# Designing an antibody Fv against ClpS

The target was the ATP-dependent Clp protease adaptor ClpS from an unclassified Bradyrhizobium.

Target sequence: MLEVLVFNDDVTPMDFVVNVLERVFGKSRDEAIKIMLEAHHDGQASCGVYAETHARDLASRAKVCAEQAGHPLKFSVAKATPSG

Starting Fv, numbered sequentially along each chain: VH: DVQLQESGPSLVKPSQTLSLTCSVTGDSVTSSSWSWIRKFPGNRLEYMGYVSYDGLIAYNPSLKSRISITRDTSKNQYYLDLNSVTTEDTATYYCANKDGAYWGQGTLVTVSA VL: DIVLTQSPATLSVTPGNSVSLSCRASQSVDDFLHWYQQKSHESPRLLIKYADQLQSGIPSRFRGRGRGTRFRLSINSVETEDFGMYFCQQTDSLPYTFGGGTKLEIK

In silico complex, binder last:
């Protein structure tokens, strides 16, 4: 299982971030807004935890959406860490 | 087994459009993501772009004004169109699935007057 | 564009010996780094995805490692079928880019 992370930047419009989370990750509008605000406040946020092949596909598609829209929005994948 | 084969002209004149076909067998063209890669003389590889299973298209920005990648589900083929070619576009062109597990044999296209 | 610098450009080895090939990225690509082999007159063959994931049908003598900007491909006990070109590729950001290649040749 891998976690997909989104990172804050000072350029990407907040509504674009919400749109990517909805369209690529299938988040509801409320969930997408929460994740976007978390990234804004904390520097990064989890987009979710997925099976490895799916996580990498989602991260790749999100990166392409941002690049084609001309935004510096960054995504990465990491091993899922159990939270205490 | 998935197999890919490039087809199209081996010689194209400058300023014309280079058009190539990739024929896919063993998978549906809409079930996977498909790319075009080219190899220049001197072993330099360049990723040109891909079309994803859901229709998302991504192009190398250096080619964005000249490139088109399309699919035809009825023929189970996808295509490369590269317009306004110059001699700098001379290369071996490969079709491949996006994750690089399956490649065509490659086709050499020479751009020359 | 992310530049991938492969070294050495050419590596001469006697079969049975082990080698290590280098790929350095101009900025972090996390683990979105892949390795291909290309023999003369053949299409590229995917060996390793995501820095260290050996692909089905690839001999276990191939091993990848790295993250960020520095990556290596190791071949333990090189066999005669291993001679050819090796390329790294990043898929972290567009344009996806390849390294210039390392030629593995018989000593």
């Amino acid at each position: 299982m891998l976690e997909v992370l989104v990172f804050n930047d000072d350029v990407t419009p907040m509504d674009f971030v919400v749109n990517v989370l909805e369209r690529v990750f299938g988040k509801s509008r409320d969930e997408a807004i929460k994740i976007m605000l978390e990234a804004h406040h904390d520097g990064q946020a989890s987009c979710g935890v997925y099976a490895e092949t799916h996580a990498r596909d989602l991260a790749s598609r999100a990166k392409v959406c941002a690049e084609q829209a001309g935004h510096p929005l960054k995504f990465s994948v990491a091993k899922a860490t159990p939270s205490g | 087994d998935v197999q890919l084969q490039e087809s199209g002209p081996s010689l194209v004149k400058p300023s014309q459009t280079l058009s190539l076909t990739c024929s896919v067998t063993g998978d549906s063209v809409t079930s996977s993501s498909w790319s075009w890669i080219r190899k220049f003389p001197g072993n330099r590889l360049e990723y040109m772009g891909y079309v994803s299973y859901d229709g998302l298209i991504a192009y190398n920005p250096s080619l964005k004004s000249r490139i088109s990648i399309t699919r035809d589900t009825s023929k189970n083929q996808y295509y490369l169109d590269l317009n306004s070619v110059t001699t700098e576009d001379t290369a071996t062109y490969y079709c491949a699935n996006k994750d690089g597990a399956y490649w065509g044999q490659g086709t050499l296209v020479t751009v020359s007057a | 564009d992310i530049v991938l610098t492969q070294s050495p450009a050419t590596l001469s080895v006697t079969p049975g010996n082990s080698v290590s090939l280098s790929c350095r990225a101009s900025q972090s690509v996390d683990d979105f780094l892949h390795w291909y082999q290309q023999k003369s007159h053949e299409s590229p063959r995917l060996l390793i995805k995501y820095a260290d994931q050996l692909q089905s049908g690839i001999p276990s003598r191939f091993r990848g490692r790295g993250r960020g900007t520095r990556f290596r491909l190791s071949i333990n006990s090189v066999e005669t079928e291993d001679f050819g070109m090796y390329f790294c590729q990043q898929t972290d950001s567009l344009p996806y880019t390849f390294g210039g290649g390392t030629k593995l040749e018989i000593k």

All structures and binding effects here are model predictions, not experimental findings.

## CDR-H2 and the edges of the site

The VH tyrosine 59 to isoleucine mutant was predicted to bind more avidly than the starting design. In CDR-H2, Tyr59 had only grazed target Gln68, whereas Ile59 hydrogen-bonded to it through the backbone. VL Leu94 also settled against Gln68, and VL Tyr96 gained a hydrogen bond to target Ser60, suggesting a subtle reseating of the interface. This mutant became the parent, the design on which further mutations were made.

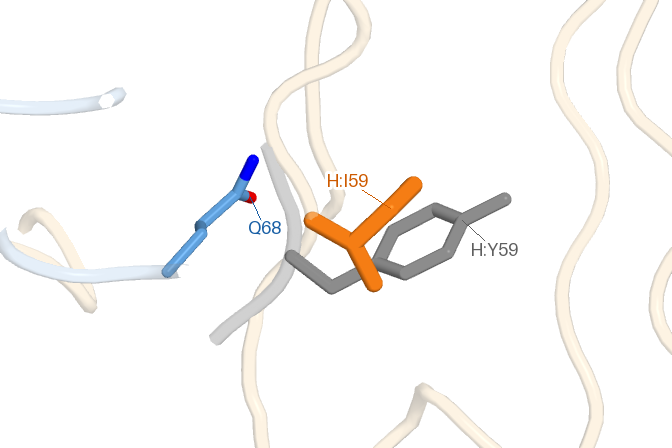
VH tyrosine 59 to isoleucine beside target Gln68, with the old side chain gray, the new one orange and the target blue. Here and below, any dashes link polar atoms that lie close in one sampled model; the text counts only contacts that most of the models share.

With VH alanine 58 to leucine and VL glutamine 53 to glycine, the parent was expected to remain the better binder. Ala58 had nestled against target Val64, but the bulkier leucine merely brushed Glu67 and Gln68. In CDR-L2, glycine gave up the hydrogen bond to target Glu52. The pose shifted, and although VL Asp92 gained a salt bridge to target Lys74, VH Tyr50 lost Val64 and VH Tyr53 lost Asp57.

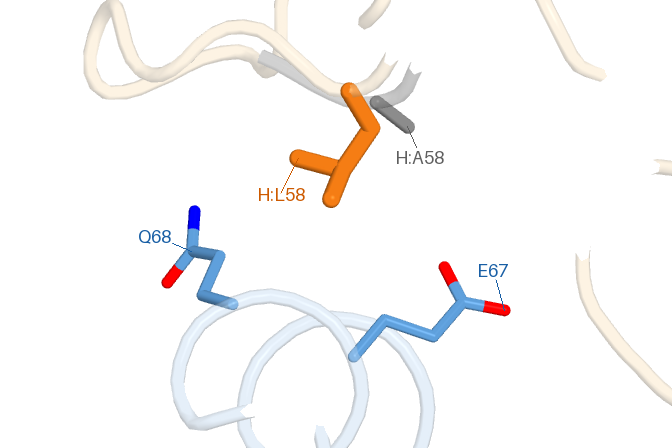
VH alanine 58 to leucine near target Glu67 and Gln68, with the old binder laid onto the new pose.

## The light chain along Arg56, Val64 and Glu67

VL tyrosine 50 to aspartate and VL leucine 94 to asparagine together yielded a far looser predicted binder. Tyr50 had lain against target Arg56, while Leu94, in CDR-L3, had packed against Val64 and Gln68 and made a backbone hydrogen bond to Glu67. Both replacements were more polar, but the mutant could not be placed reliably on the target, so its contacts were unknown.

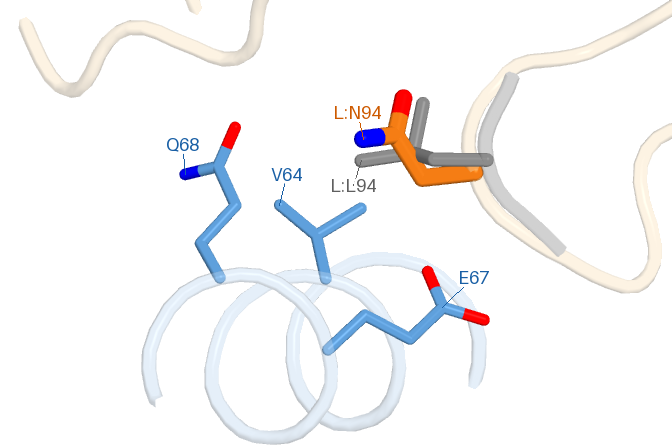
VL leucine 94 to asparagine, laid onto the earlier pose beside target Val64, Glu67 and Gln68.

Introducing VL leucine 94 to arginine alone brought a steep decline in predicted binding. Again no trustworthy pose emerged. A long, charged side chain was probably a poor substitute for leucine against the nonpolar target Val64, even with Glu67 nearby.

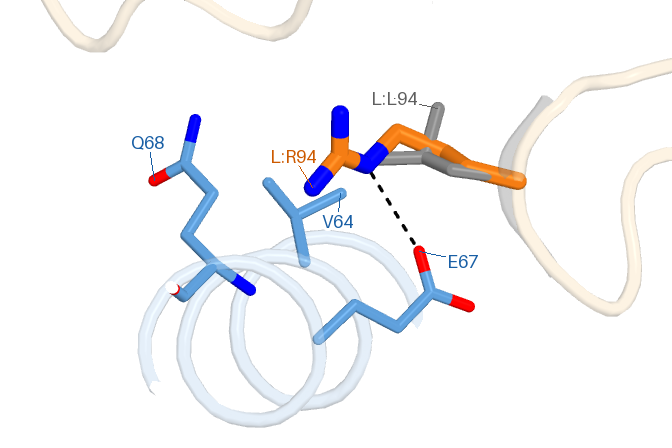
VL leucine 94 to arginine, with target Val64, Glu67 and Gln68.

As for VL tyrosine 50 to serine, the modelled Fv bound more loosely. Serine still touched target Arg56, but presumably could not replace an aromatic ring, which offers arginine a broad face to lie against.

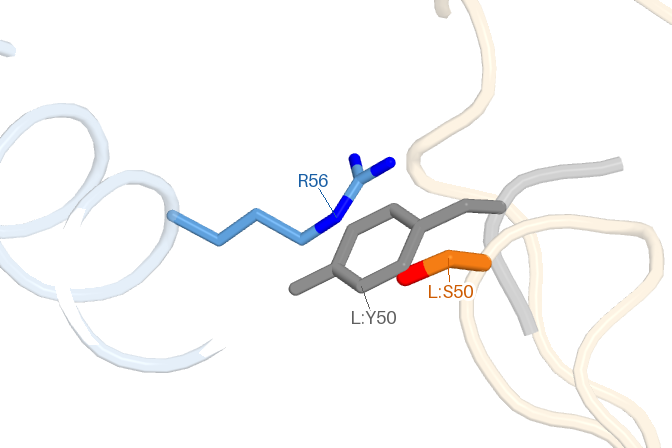
VL tyrosine 50 to serine beside target Arg56.

VL tyrosine 50 to tryptophan was predicted to be roughly affinity-neutral. The larger ring packed against target Arg56 as tyrosine had, suggesting that an aromatic face was useful but extra area added little. The parent kept tyrosine.

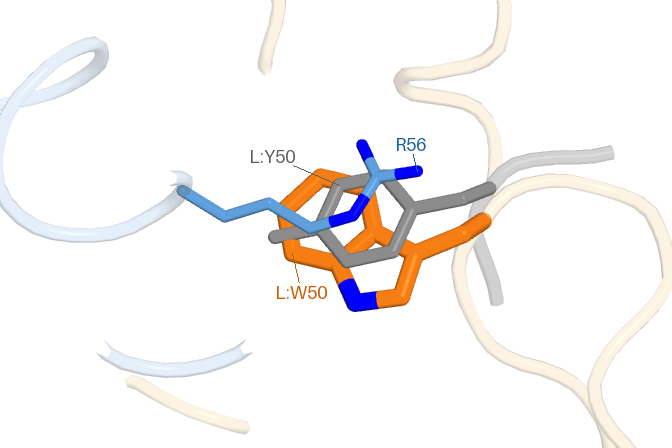
VL tyrosine 50 to tryptophan beside target Arg56.

The mutant combining VL phenylalanine 32 to leucine with VL leucine 94 to proline was expected to bind far less avidly than the parent. Phe32, in CDR-L1, had rested against target Lys63. Proline constrains the backbone and lacks an amide hydrogen, which might have disturbed the bond from VL position 94 to target Glu67. Without a dependable pose, that remained a guess.

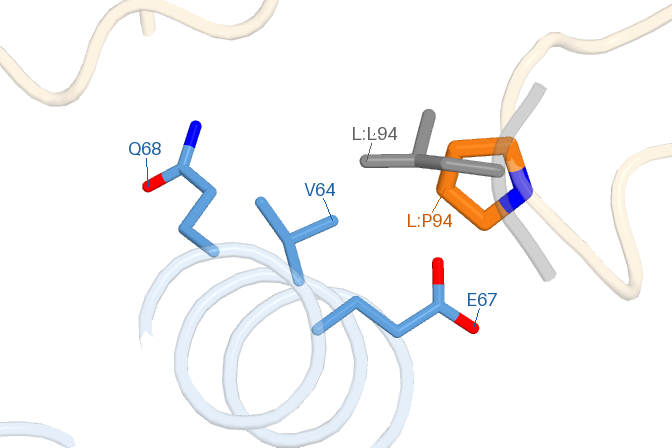
VL leucine 94 to proline, with target Val64, Glu67 and Gln68.

Against VL glutamine 53 to glutamate plus VL serine 93 to leucine, the parent held its predicted lead. Glu53 traded the hydrogen bond to target Glu52 for a salt bridge to Arg56, and Leu93 packed against target Glu67, which serine had hardly reached. However, VH Ile59 and VL Leu94 lost their contacts with target Gln68, and VL Tyr96 lost Ser60. Those losses apparently outweighed the local gains.

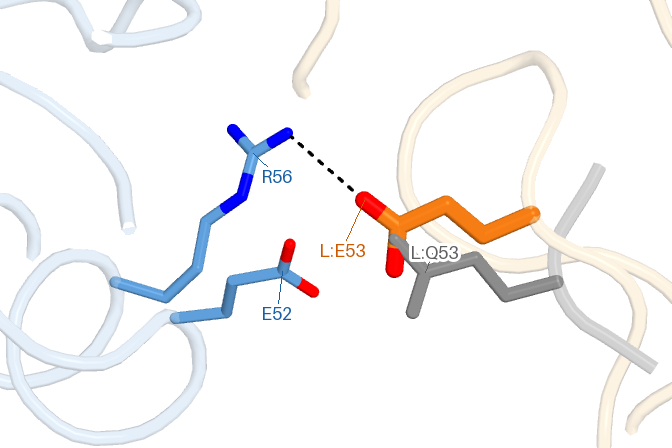
VL glutamine 53 to glutamate near target Glu52 and Arg56.

## The charged surface from Arg56 to Lys63

VH tyrosine 53 to histidine, applied with VH isoleucine 57 to leucine, yielded a tighter predicted binder. Histidine kept tyrosine's hydrogen bonds to target Asp57 and Arg61 but no longer packed against them. Leu57 preserved the backbone hydrogen bond to target Gln68. These contacts did not explain the gain, and neither mutation was tested alone. Both were carried into the new parent.

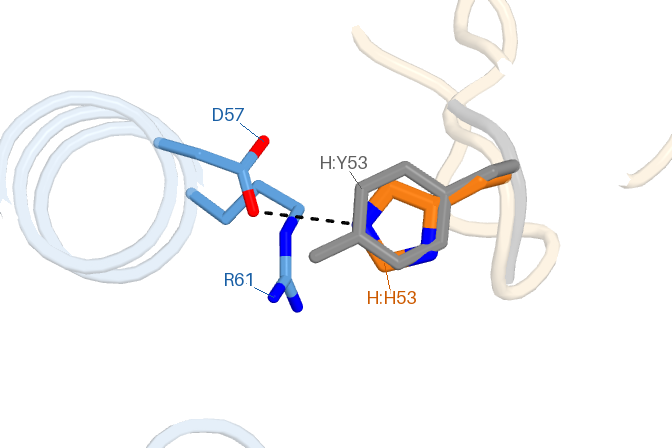
VH tyrosine 53 to histidine beside target Asp57 and Arg61.

Introducing VL aspartate 30 to glutamate and VL phenylalanine 32 to glutamate improved predicted binding. By then, Phe32 only skimmed target Arg56, Lys63 and Val77, whereas Glu32 formed salt bridges with both basic residues. Glu30 just reached target Ser76, where aspartate had made no lasting contact, and VL Asp92 added a backbone hydrogen bond to Lys63. Charge pairing was a plausible explanation, although the mutations were never separated. This mutant became the parent.

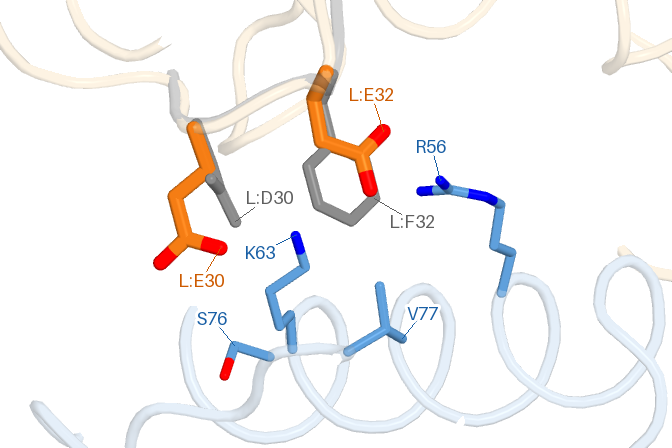
VL phenylalanine 32 to glutamate and aspartate 30 to glutamate, with target Arg56, Lys63, Ser76 and Val77.

## Gln68 and the loops around Arg56

With VH isoleucine 59 to tyrosine, a reversion, the modelled Fv bound much like the parent. This time tyrosine retained the backbone hydrogen bond to target Gln68. Isoleucine's earlier advantage therefore seemed to depend on the surrounding sequence, but it stayed in the parent.

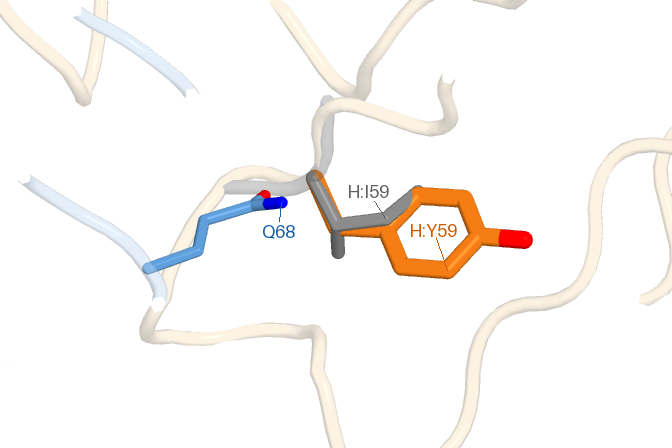
VH isoleucine 59 to tyrosine beside target Gln68.

VL aspartate 31 to asparagine, paired with VL serine 93 to glycine, was predicted to reduce affinity. Asp31 had formed a salt bridge with target Arg56, which the similarly sized but neutral asparagine scarcely touched. Glycine, like serine, only brushed target Glu67. The lost charge was the likelier cause, though added loop flexibility could have contributed.

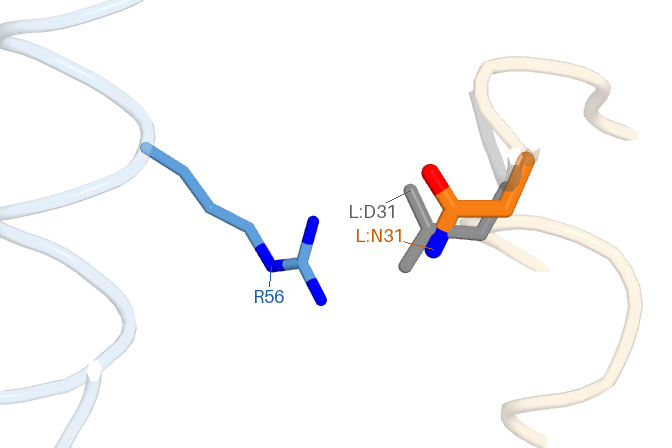
VL aspartate 31 to asparagine beside target Arg56.

The VL glutamine 55 to glutamate mutant was expected to bind about as avidly as the parent, and was not kept. Neither residue made steady contact with the target from this CDR-L2 position, so the added charge apparently had no partner within reach.

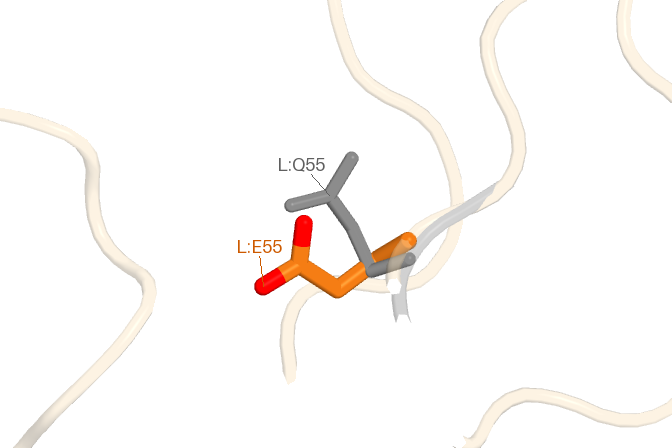
VL glutamine 55 to glutamate, with no target residue close enough to draw.

With VL aspartate 31 to glutamine and VL tyrosine 50 to tryptophan, the parent remained the better predicted binder. Tryptophan still lay against target Arg56, but Gln31 lost the salt bridge and found no stable replacement. VH Lys98 gained a salt bridge to target Asp57, while VH Asp54 stopped packing against Arg61. Since tryptophan alone had been neutral in an earlier parent, suspicion again fell on losing Asp31.

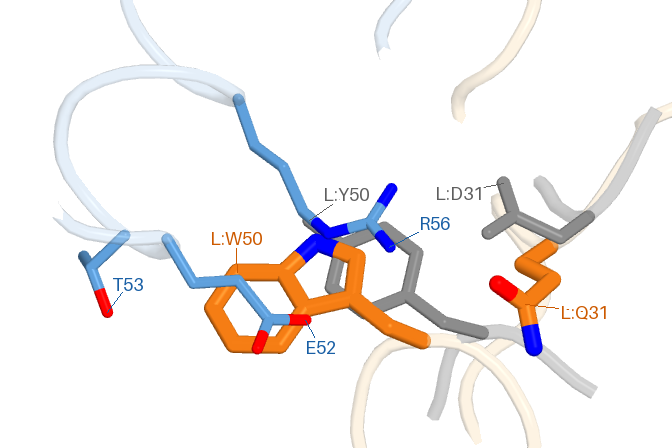
VL tyrosine 50 to tryptophan and aspartate 31 to glutamine, with target Glu52, Thr53 and Arg56.

VH isoleucine 59 to valine, applied with VL tyrosine 50 to phenylalanine, yielded a binder predicted to be about equivalent to the parent. Valine kept the backbone hydrogen bond to target Gln68, and phenylalanine kept the packing against Arg56, suggesting that the tyrosine hydroxyl was dispensable. The parent stayed unchanged.

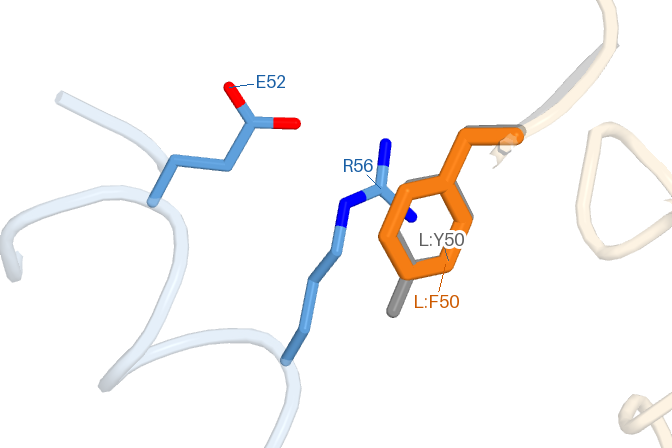
VL tyrosine 50 to phenylalanine near target Glu52 and Arg56.

## Around Arg61 and Val64

Introducing VH tyrosine 50 to phenylalanine and VH alanine 58 to proline caused a large drop in predicted binding. Both original residues had packed against target Val64. Proline still did, but phenylalanine made only glancing contact. VH Ile59 and VL Asp92 lost their backbone hydrogen bonds to target Gln68 and Lys63, respectively, and VL Leu94 slipped from Val64 toward Glu67. New packing of VH His53 against target Asp57 and Arg61 did not compensate. Proline may have distorted CDR-H2, though the missing hydroxyl could also have mattered.

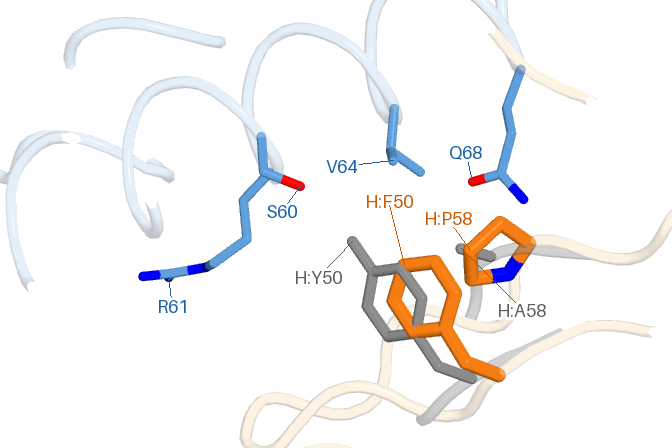
VH alanine 58 to proline and tyrosine 50 to phenylalanine, with target Ser60, Arg61, Val64 and Gln68.

As for VH serine 52 to arginine with VL leucine 94 to isoleucine, the modelled Fv bound far more loosely. Serine had only grazed target Arg61. Arginine formed a salt bridge with target Asp57 but pressed its positive charge against Arg61, while VH His53 lost its hydrogen bonds to both and VH Asp54 lost its packing on Arg61. Ile94 kept the backbone bond to target Glu67 and packed there, leaving Val64 and Gln68. Either repulsion or altered packing could have been responsible.

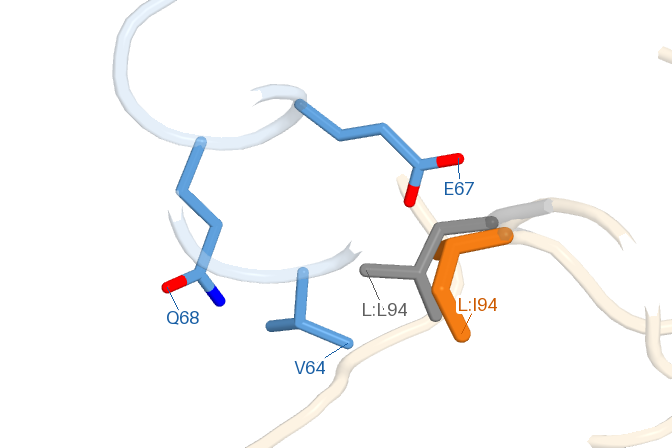
VL leucine 94 to isoleucine beside target Val64, Glu67 and Gln68.

## The whole interface

The best design carried VH His53, Leu57 and Ile59 with VL Glu30 and Glu32. It had a confidently modelled interface and was predicted to bind far better than the starting Fv.

Final sequence: VH: DVQLQESGPSLVKPSQTLSLTCSVTGDSVTSSSWSWIRKFPGNRLEYMGYVSHDGLLAINPSLKSRISITRDTSKNQYYLDLNSVTTEDTATYYCANKDGAYWGQGTLVTVSA VL: DIVLTQSPATLSVTPGNSVSLSCRASQSVEDELHWYQQKSHESPRLLIKYADQLQSGIPSRFRGRGRGTRFRLSINSVETEDFGMYFCQQTDSLPYTFGGGTKLEIK

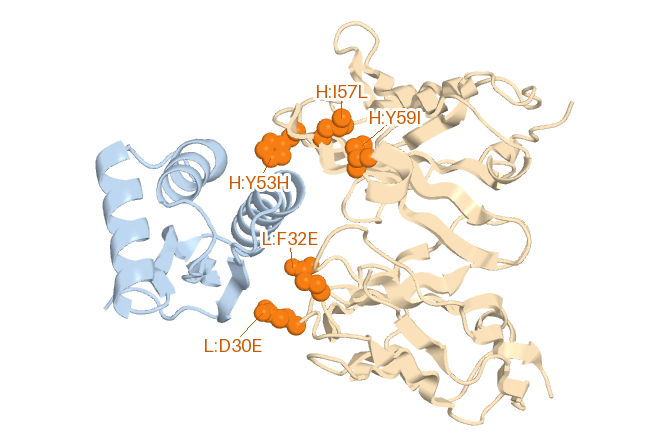
The final complex, with the target pale blue, the binder pale orange and side chains that differ from the start as orange spheres.

On this largely helical site, the predictions favored acidic side chains facing the target's basic ones: VL Asp31 at Arg56, VL Glu32 at Arg56 and Lys63, VL Asp92 at Lys63, and VH Asp54 at Arg61. Arg56 also favored an aromatic ring at VL position 50, where tyrosine, tryptophan and phenylalanine all served.

Around target Val64, they favored packing from VH Tyr50, VH Leu56, a small VH Ala58 and VL Leu94. Every mutant replacing that last leucine was predicted to bind far worse, although only arginine was tested alone. Polar side chains supplied hydrogen bonds, from VH His53 to target Asp57 and Arg61, VH Lys98 to Ser60, and VL Gln53 to Glu52. Target Gln68 was held by backbone bonds from VH positions 57 and 59, with several side chains tolerated at 59.

The predictions disfavored mutants that neutralized VL Asp31, removed the ring at VL position 50, put leucine or proline at VH position 58, or crowded target Arg61 with positive charge. Most of those changes came paired with another mutation, so their individual costs remained uncertain.